Side-chain substitutions in a minibinder against a bacterial isochorismatase family protein

The starting design was a 65-residue helical minibinder that lay against its target, a bacterial isochorismatase family protein, mainly through its third helix. All structures and binding outcomes here were computed, not measured.

Target sequence: MTTENTQLVILDIQGKLSQIVYKSEEVLHNSRILIEGSKLLELPIIWVEQMPDKLGTTHPVIAEILEGKTSVKKSSFSAWSNAEFRKELRANNCKHVLLIGIETHICIYQTALDLLAEGYEVSVIADAVSSRTESNKLIGLTMLRDAGATLLSTEAALFALLRTAEHPQFKEIARLVK

Starting binder sequence: SVEEMKEFTRKYAEELMESAKEKGEDEAYQILKDIKDELDNNDFDMDDLKELYQAVWYIKYIYEL

This is the structural model for those sequences.
Amino acid sequence: MTTENTQLVILDIQGKLSQIVYKSEEVLHNSRILIEGSKLLELPIIWVEQMPDKLGTTHPVIAEILEGKTSVKKSSFSAWSNAEFRKELRANNCKHVLLIGIETHICIYQTALDLLAEGYEVSVIADAVSSRTESNKLIGLTMLRDAGATLLSTEAALFALLRTAEHPQFKEIARLVK
Amino acid sequence: SVEEMKEFTRKYAEELMESAKEKGEDEAYQILKDIKDELDNNDFDMDDLKELYQAVWYIKYIYEL
Repeated sequence: MTTENTQLVILDIQGKLSQIVYKSEEVLHNSRILIEGSKLLELPIIWVEQMPDKLGTTHPVIAEILEGKTSVKKSSFSAWSNAEFRKELRANNCKHVLLIGIETHICIYQTALDLLAEGYEVSVIADAVSSRTESNKLIGLTMLRDAGATLLSTEAALFALLRTAEHPQFKEIARLVK
Repeated sequence: SVEEMKEFTRKYAEELMESAKEKGEDEAYQILKDIKDELDNNDFDMDDLKELYQAVWYIKYIYEL
């Protein structure tokens, strides 16, 4: 996993569901850190929303740092089923995908399975994903690891991309995670 | 059929509107009402109806109706 071969995918952090998932404030906080870190590291970012005209738009804390981007709108659980998503993902030409969003055991899980089947390397950011229950989050993380995804924390992912304290963005990234 | 799926989705939304009203879920009620009004005033193919059904189900799921 390098800054040159990694892209970020943000799934469905929307409406009431984004407020009621297990540890929702932690998910929003870490998602924001990861998105800001990804912008500093110049990673491509794909922003995905589930039927936002019916289910509400992306949580303001997240949407405000995605200003200038347009979301991919899907009705499927897996983002891979959406043609616009596939086109954007392929155009980024990054074999490693970081996944954040909700729900761990539904949209995250099914998207990760499709990406793994297509030959992508997938890391799920365990402190930036969740489900309505702790049980479903933990089951989802277990299923993801068993399927061949890597589980990382937000901090672990950002420091893995930096590789060294000598990286030009080290101080800015270190500030985000503290 | 298309007409059967439309009527099924419409009835499902109406039942959930009653539940939303009983539980004081005003936001869910309004979303369901808007979907019902779309079904009443428009023609849809089967794929569109399946998406509307999924939206109704999501509202039930999210708001615990």

Along the binder's third helix, Glu51, Ala55 and Tyr58 covered a target patch made of Gln50, Met51, Lys54, Leu55, Ser75 and Phe77. Further on, binder residues Tyr61 to Glu64 met the target's Lys16, Leu17, Glu103 and Arg132. From the second helix, Ile35 and Glu38 engaged target Lys54, while Glu25, in a binder loop, formed a salt bridge with target Lys16. Each variant was compared with its parent, the best design up to that point.

The first substitution, Ile62→Tyr, changed a third-helix residue that rested against target Lys16 and Leu17. In this model, it appeared to leave the binder far worse at binding the target. The variant could not be placed reliably, so there were no new contacts to interpret. The aromatic ring may have been too large for the space isoleucine filled.

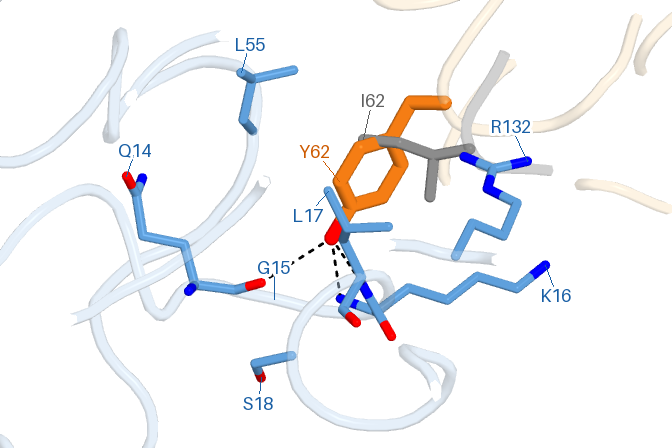
Ile62→Tyr, with the old side chain in gray, the new one in orange and target residues, including Lys16, Leu17 and Arg132, in blue. Dashes in these pictures mark polar contacts in a single prediction; the text counts only contacts that most of the models share.

Ile62→Glu put an acid in the same spot beside target Lys16 and Leu17. It was a predicted loss for binding, again without a trustworthy structure of the complex. Despite the nearby lysine, a carboxylate was probably a poor replacement for a hydrocarbon surface against leucine.

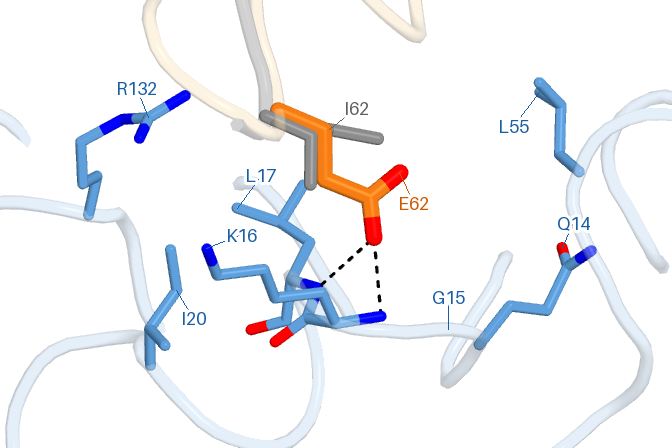
Ile62→Glu, shown with target residues including Lys16, Leu17 and Ile20.

Tyr61→Trp enlarged a third-helix residue that lay against target Glu103 and Arg132 and hydrogen-bonded to both. One would expect this variant to bind more weakly than the parent. Tryptophan kept a hydrogen bond to Glu103 and the backbone bond to Arg132, and lay against target Ile106 and Arg132, while binder Ile59 reached target Leu55. However, the side-chain bond to Arg132 disappeared, as did the bond from binder Glu51 to target Ser75. The added nonpolar contact apparently did not repay those losses.

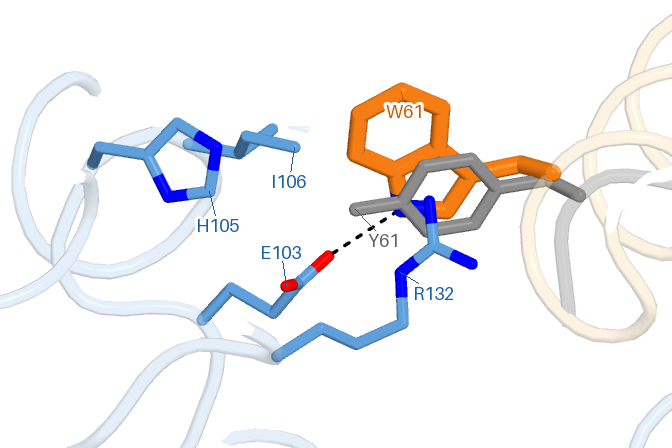
Tyr61→Trp beside target Glu103, His105, Ile106 and Arg132.

At the end of the third helix, Tyr63→Trp replaced a ring that leaned on target Lys16. For predicted binding, the substitution was inconsequential. Tryptophan leaned on the same lysine, and its extra surface found no new partner.

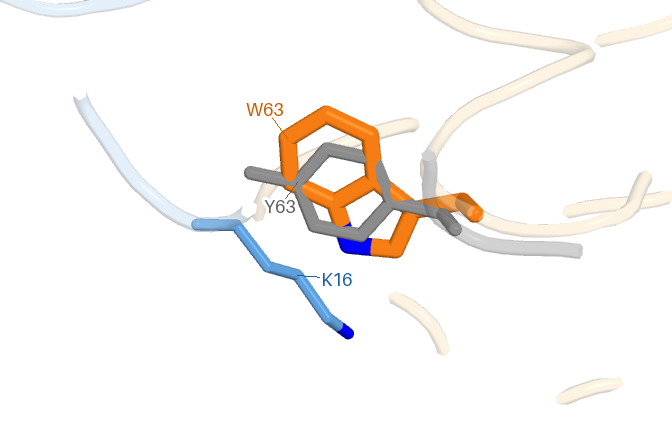
Tyr63→Trp next to target Lys16.

Gln30→Glu added a negative charge at a second-helix position with no persistent target contact. It seemed not to matter for modelled binding. The glutamate did not engage the target either, which probably explains the indifference.

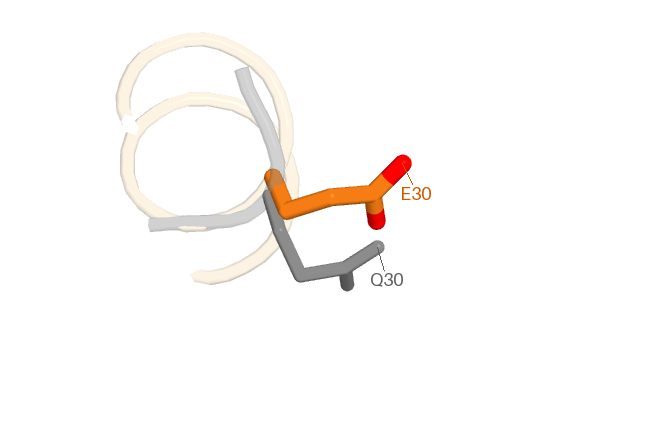
Gln30→Glu, with no target residue near enough to be drawn.

Tyr58→Met removed a ring in the middle of the third helix that touched target Gln50, Met51, Leu55 and Phe77. In this model, the binder appeared no better or worse for it. Methionine retained only Leu55, but binder Gln54 now met target Met51 and hydrogen-bonded to the backbone of target Ser75, and binder Ile59 reached Leu55. These neighbours may have made up for the missing ring.

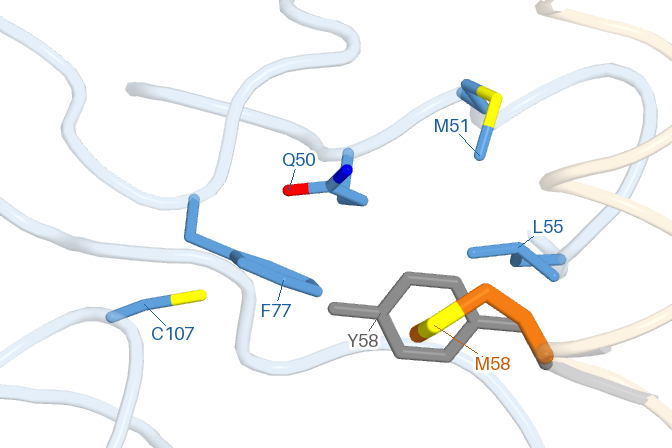
Tyr58→Met among target Gln50, Met51, Leu55 and Phe77.

Tyr58→Leu exchanged the same ring for a branched aliphatic side chain. This was computed to be binding-neutral. Leucine touched only target Leu55, and binder Gln54 and Ile59 gained the same contacts as with methionine. For all the surface it covered, the tyrosine seemed dispensable.

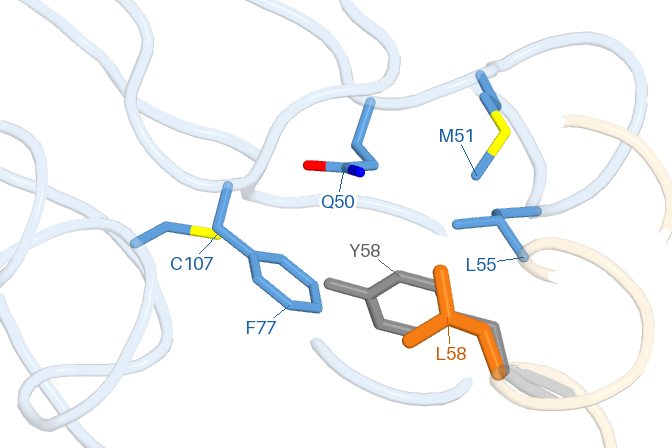
Tyr58→Leu among target Gln50, Met51, Leu55 and Phe77.

In the second helix, Ile31→Arg replaced a residue that only grazed target Lys54. The variant was expected to bind more tightly, and it became the parent. Arginine hydrogen-bonded to the backbone of target Lys54 and lay along target Leu55. Its length probably let it reach a surface that isoleucine could not, with an aliphatic stem for the leucine and a polar tip for the backbone.

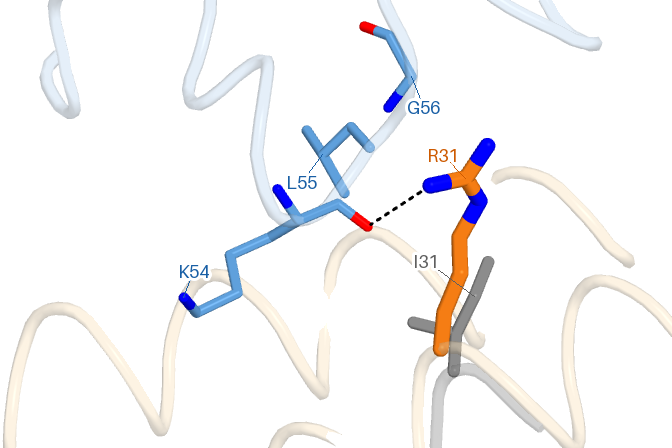
Ile31→Arg near target Lys54, Leu55 and Gly56.

On that parent, Ala55→Glu lengthened a small third-helix residue tucked against target Met51 and Lys54. The substitution was very harmful to predicted binding, and no dependable binding geometry emerged. The helix likely approached the target too closely here to admit a longer, charged side chain, even beside a lysine.

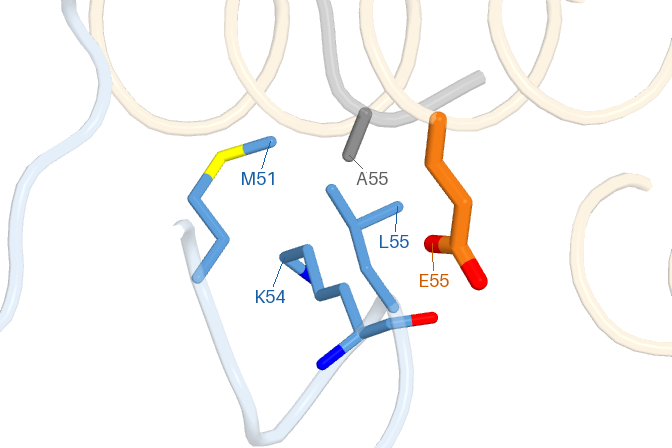
Ala55→Glu with target Met51, Lys54 and Leu55.

Tyr58→Glu brought an acid to where the ring had met target Gln50, Met51, Leu55 and Phe77. It seemed to help modelled binding and was carried forward with Arg31. Glutamate hydrogen-bonded to Gln50 while staying against Met51 and Leu55, although binder Arg31 lost its bond to the target backbone. Since methionine and leucine had brought no gain on the earlier parent, the polar bond was a likelier cause than mere removal of the ring.

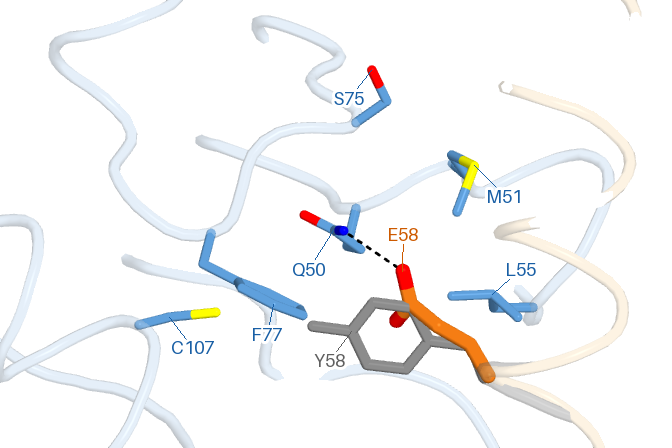
Tyr58→Glu among target Gln50, Met51, Leu55, Ser75 and Phe77.

Tyr63→Trp was tried on this new parent, where the tyrosine still rested on target Lys16. In the model, it appeared to leave binding much as it was. Tryptophan kept that contact and binder Arg31 regained its bond to the backbone of target Lys54. Meanwhile, binder Glu25 lost its salt bridge to Lys16 and binder Glu51 its bond to target Ser75, so the changes may have cancelled.

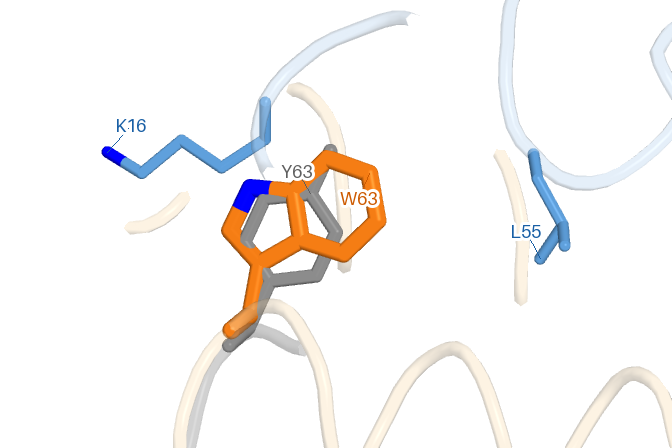
Tyr63→Trp with target Lys16 and Leu55.

Arg31→Glu reversed the charge of the second-helix residue lying along target Leu55. It was a predicted loss for binding. Glutamate only brushed target Lys54, much as isoleucine had, and binder Glu58 lost touch with target Met51. This fitted the idea that position 31 needed reach, although length and charge changed together.

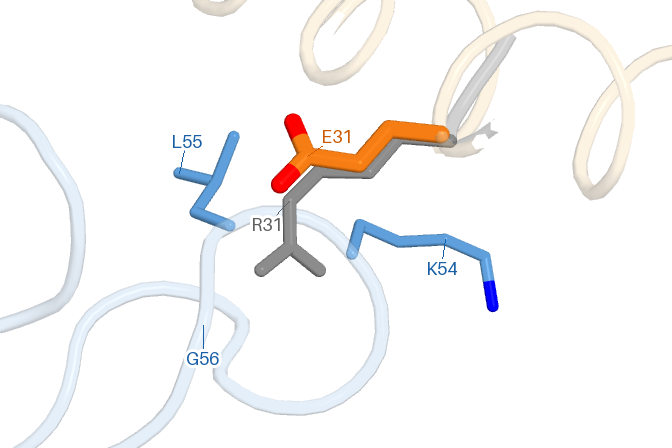
Arg31→Glu near target Lys54, Leu55 and Gly56.

Asp48→Glu lengthened an acid early in the third helix that had no regular partner on the target. One would expect this variant to bind about as tightly as the parent. The extra methylene brought no lasting contact, so there was presumably little to gain or lose.

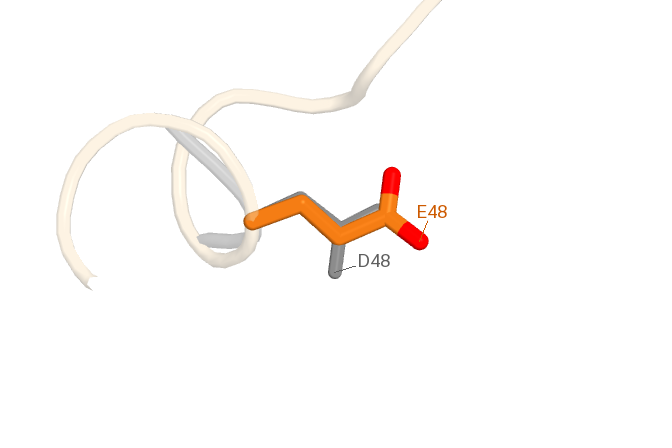
Asp48→Glu, with no target residue close enough to appear.

Tyr63→Phe removed the hydroxyl from the ring beside target Lys16. For computed binding, it made little difference. Phenylalanine held the same contact, suggesting that the hydroxyl was unnecessary. The bond from binder Arg31 to the backbone of target Lys54 reappeared without evident benefit, so that bond alone may be worth little.

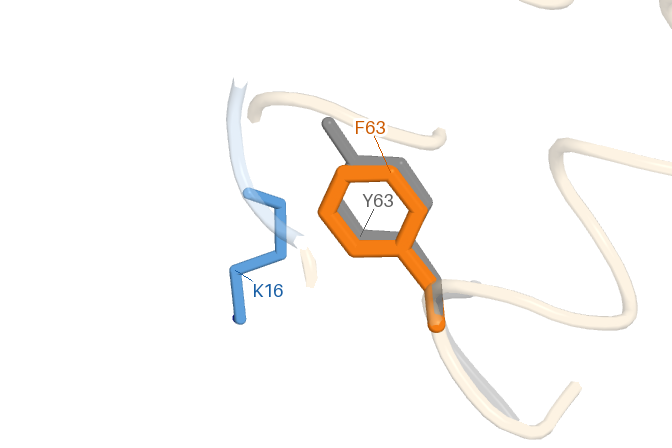
Tyr63→Phe next to target Lys16.

Glu51→Tyr changed a third-helix residue that touched and hydrogen-bonded to target Ser75. It seemed to help predicted binding, and it joined Arg31 and Glu58 in the parent. Tyrosine spread across target Met51, Asp53, Lys54 and Ser75 and hydrogen-bonded to Asp53, while binder Ala55 and Glu58 gave up contact with Met51. The broad ring probably covered this patch better, and removing a negative charge near Asp53 may also have helped.

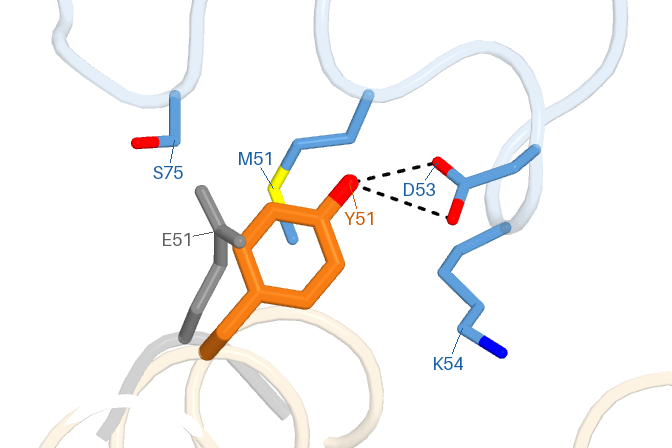
Glu51→Tyr with target Met51, Asp53, Lys54 and Ser75.

Glu58→Val replaced the acid that hydrogen-bonded to target Gln50 and touched target Leu55. In this model, it appeared to leave the binder far worse at binding. Valine kept Leu55 but could not bond to Gln50, and binder Ile62 lost a contact it had by then made with Leu55. The missing bond may not explain so large a drop, since methionine and leucine had been tolerated without it in an earlier background. Valine's short, β-branched side chain, which is less favorable in a helix, probably added to the cost.

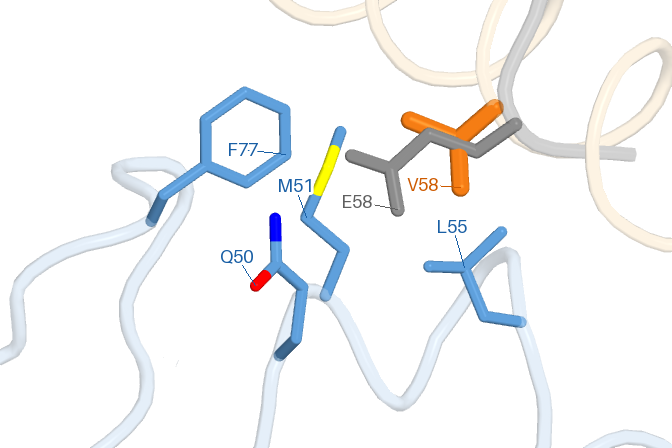
Glu58→Val among target Gln50, Met51, Leu55 and Phe77.

Ile35→Tyr enlarged a second-helix residue that sat against target Lys54. This was a computed loss for binding. Tyrosine kept the contact and added a hydrogen bond to that lysine's backbone, but binder Ile62 came away from target Leu55. The bulkier ring may have shifted the binder enough to loosen the packing elsewhere.

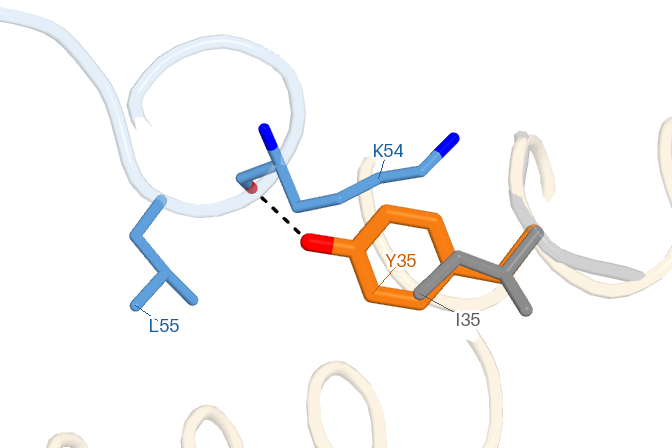
Ile35→Tyr beside target Lys54 and Leu55.

Tyr63→Trp was also made in the parent carrying Tyr51, again replacing the ring against target Lys16. The variant was expected to bind about as tightly as that parent. Tryptophan preserved the lysine contact, and a backbone hydrogen bond between binder Ile62 and target Arg132 was lost at no apparent cost.

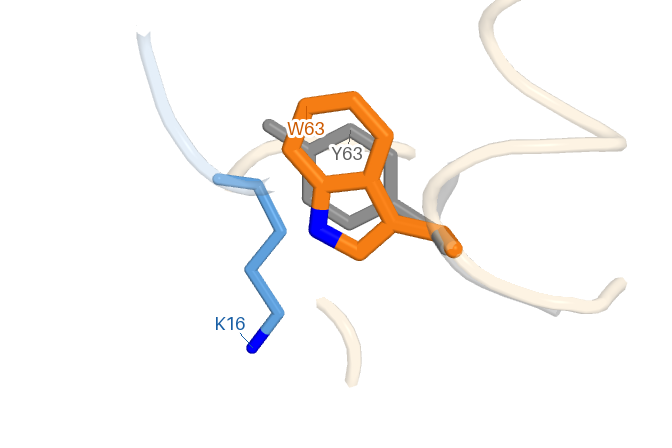
Tyr63→Trp alongside target Lys16.

The best design overall carried Ile31→Arg, Glu51→Tyr and Tyr58→Glu. It was predicted to bind far better than the starting design, and its interface was modelled with confidence.

Final binder sequence: SVEEMKEFTRKYAEELMESAKEKGEDEAYQRLKDIKDELDNNDFDMDDLKYLYQAVWEIKYIYEL

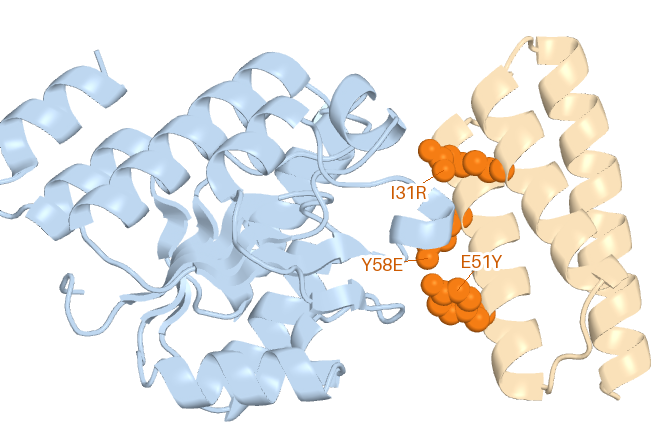
The whole final complex, with the target in pale blue, the binder in pale orange and the side chains that differ from the start as orange spheres.

Taken together, the predictions favor a binder whose third helix carries the interface, combining nonpolar packing with well-placed polar groups. They prefer tyrosine at binder position 51, covering target Met51 and Lys54 and bonding to Asp53, and glutamate at 58, bonding to target Gln50 beside Leu55. They also favor keeping a small residue at 55, tyrosine at 61 against target Glu103 and Arg132, and a compact aliphatic side chain at 62 against target Lys16, Leu17 and Leu55. Arginine was the best residue tried at 31, although it had no steady target contact in the final complex, so contacts only partly explain its advantage. Binder Glu25, Glu38 and Glu64 formed salt bridges to target Lys16, Lys54 and Arg132, respectively, but their contribution was not tested.

The models were indifferent to the aromatic swaps at binder position 63 and to conservative changes at 30 and 48. They argue most strongly against glutamate at 55, valine at 58 and tyrosine at 62, and also against glutamate at 31 or 62, tyrosine at 35 and tryptophan at 61.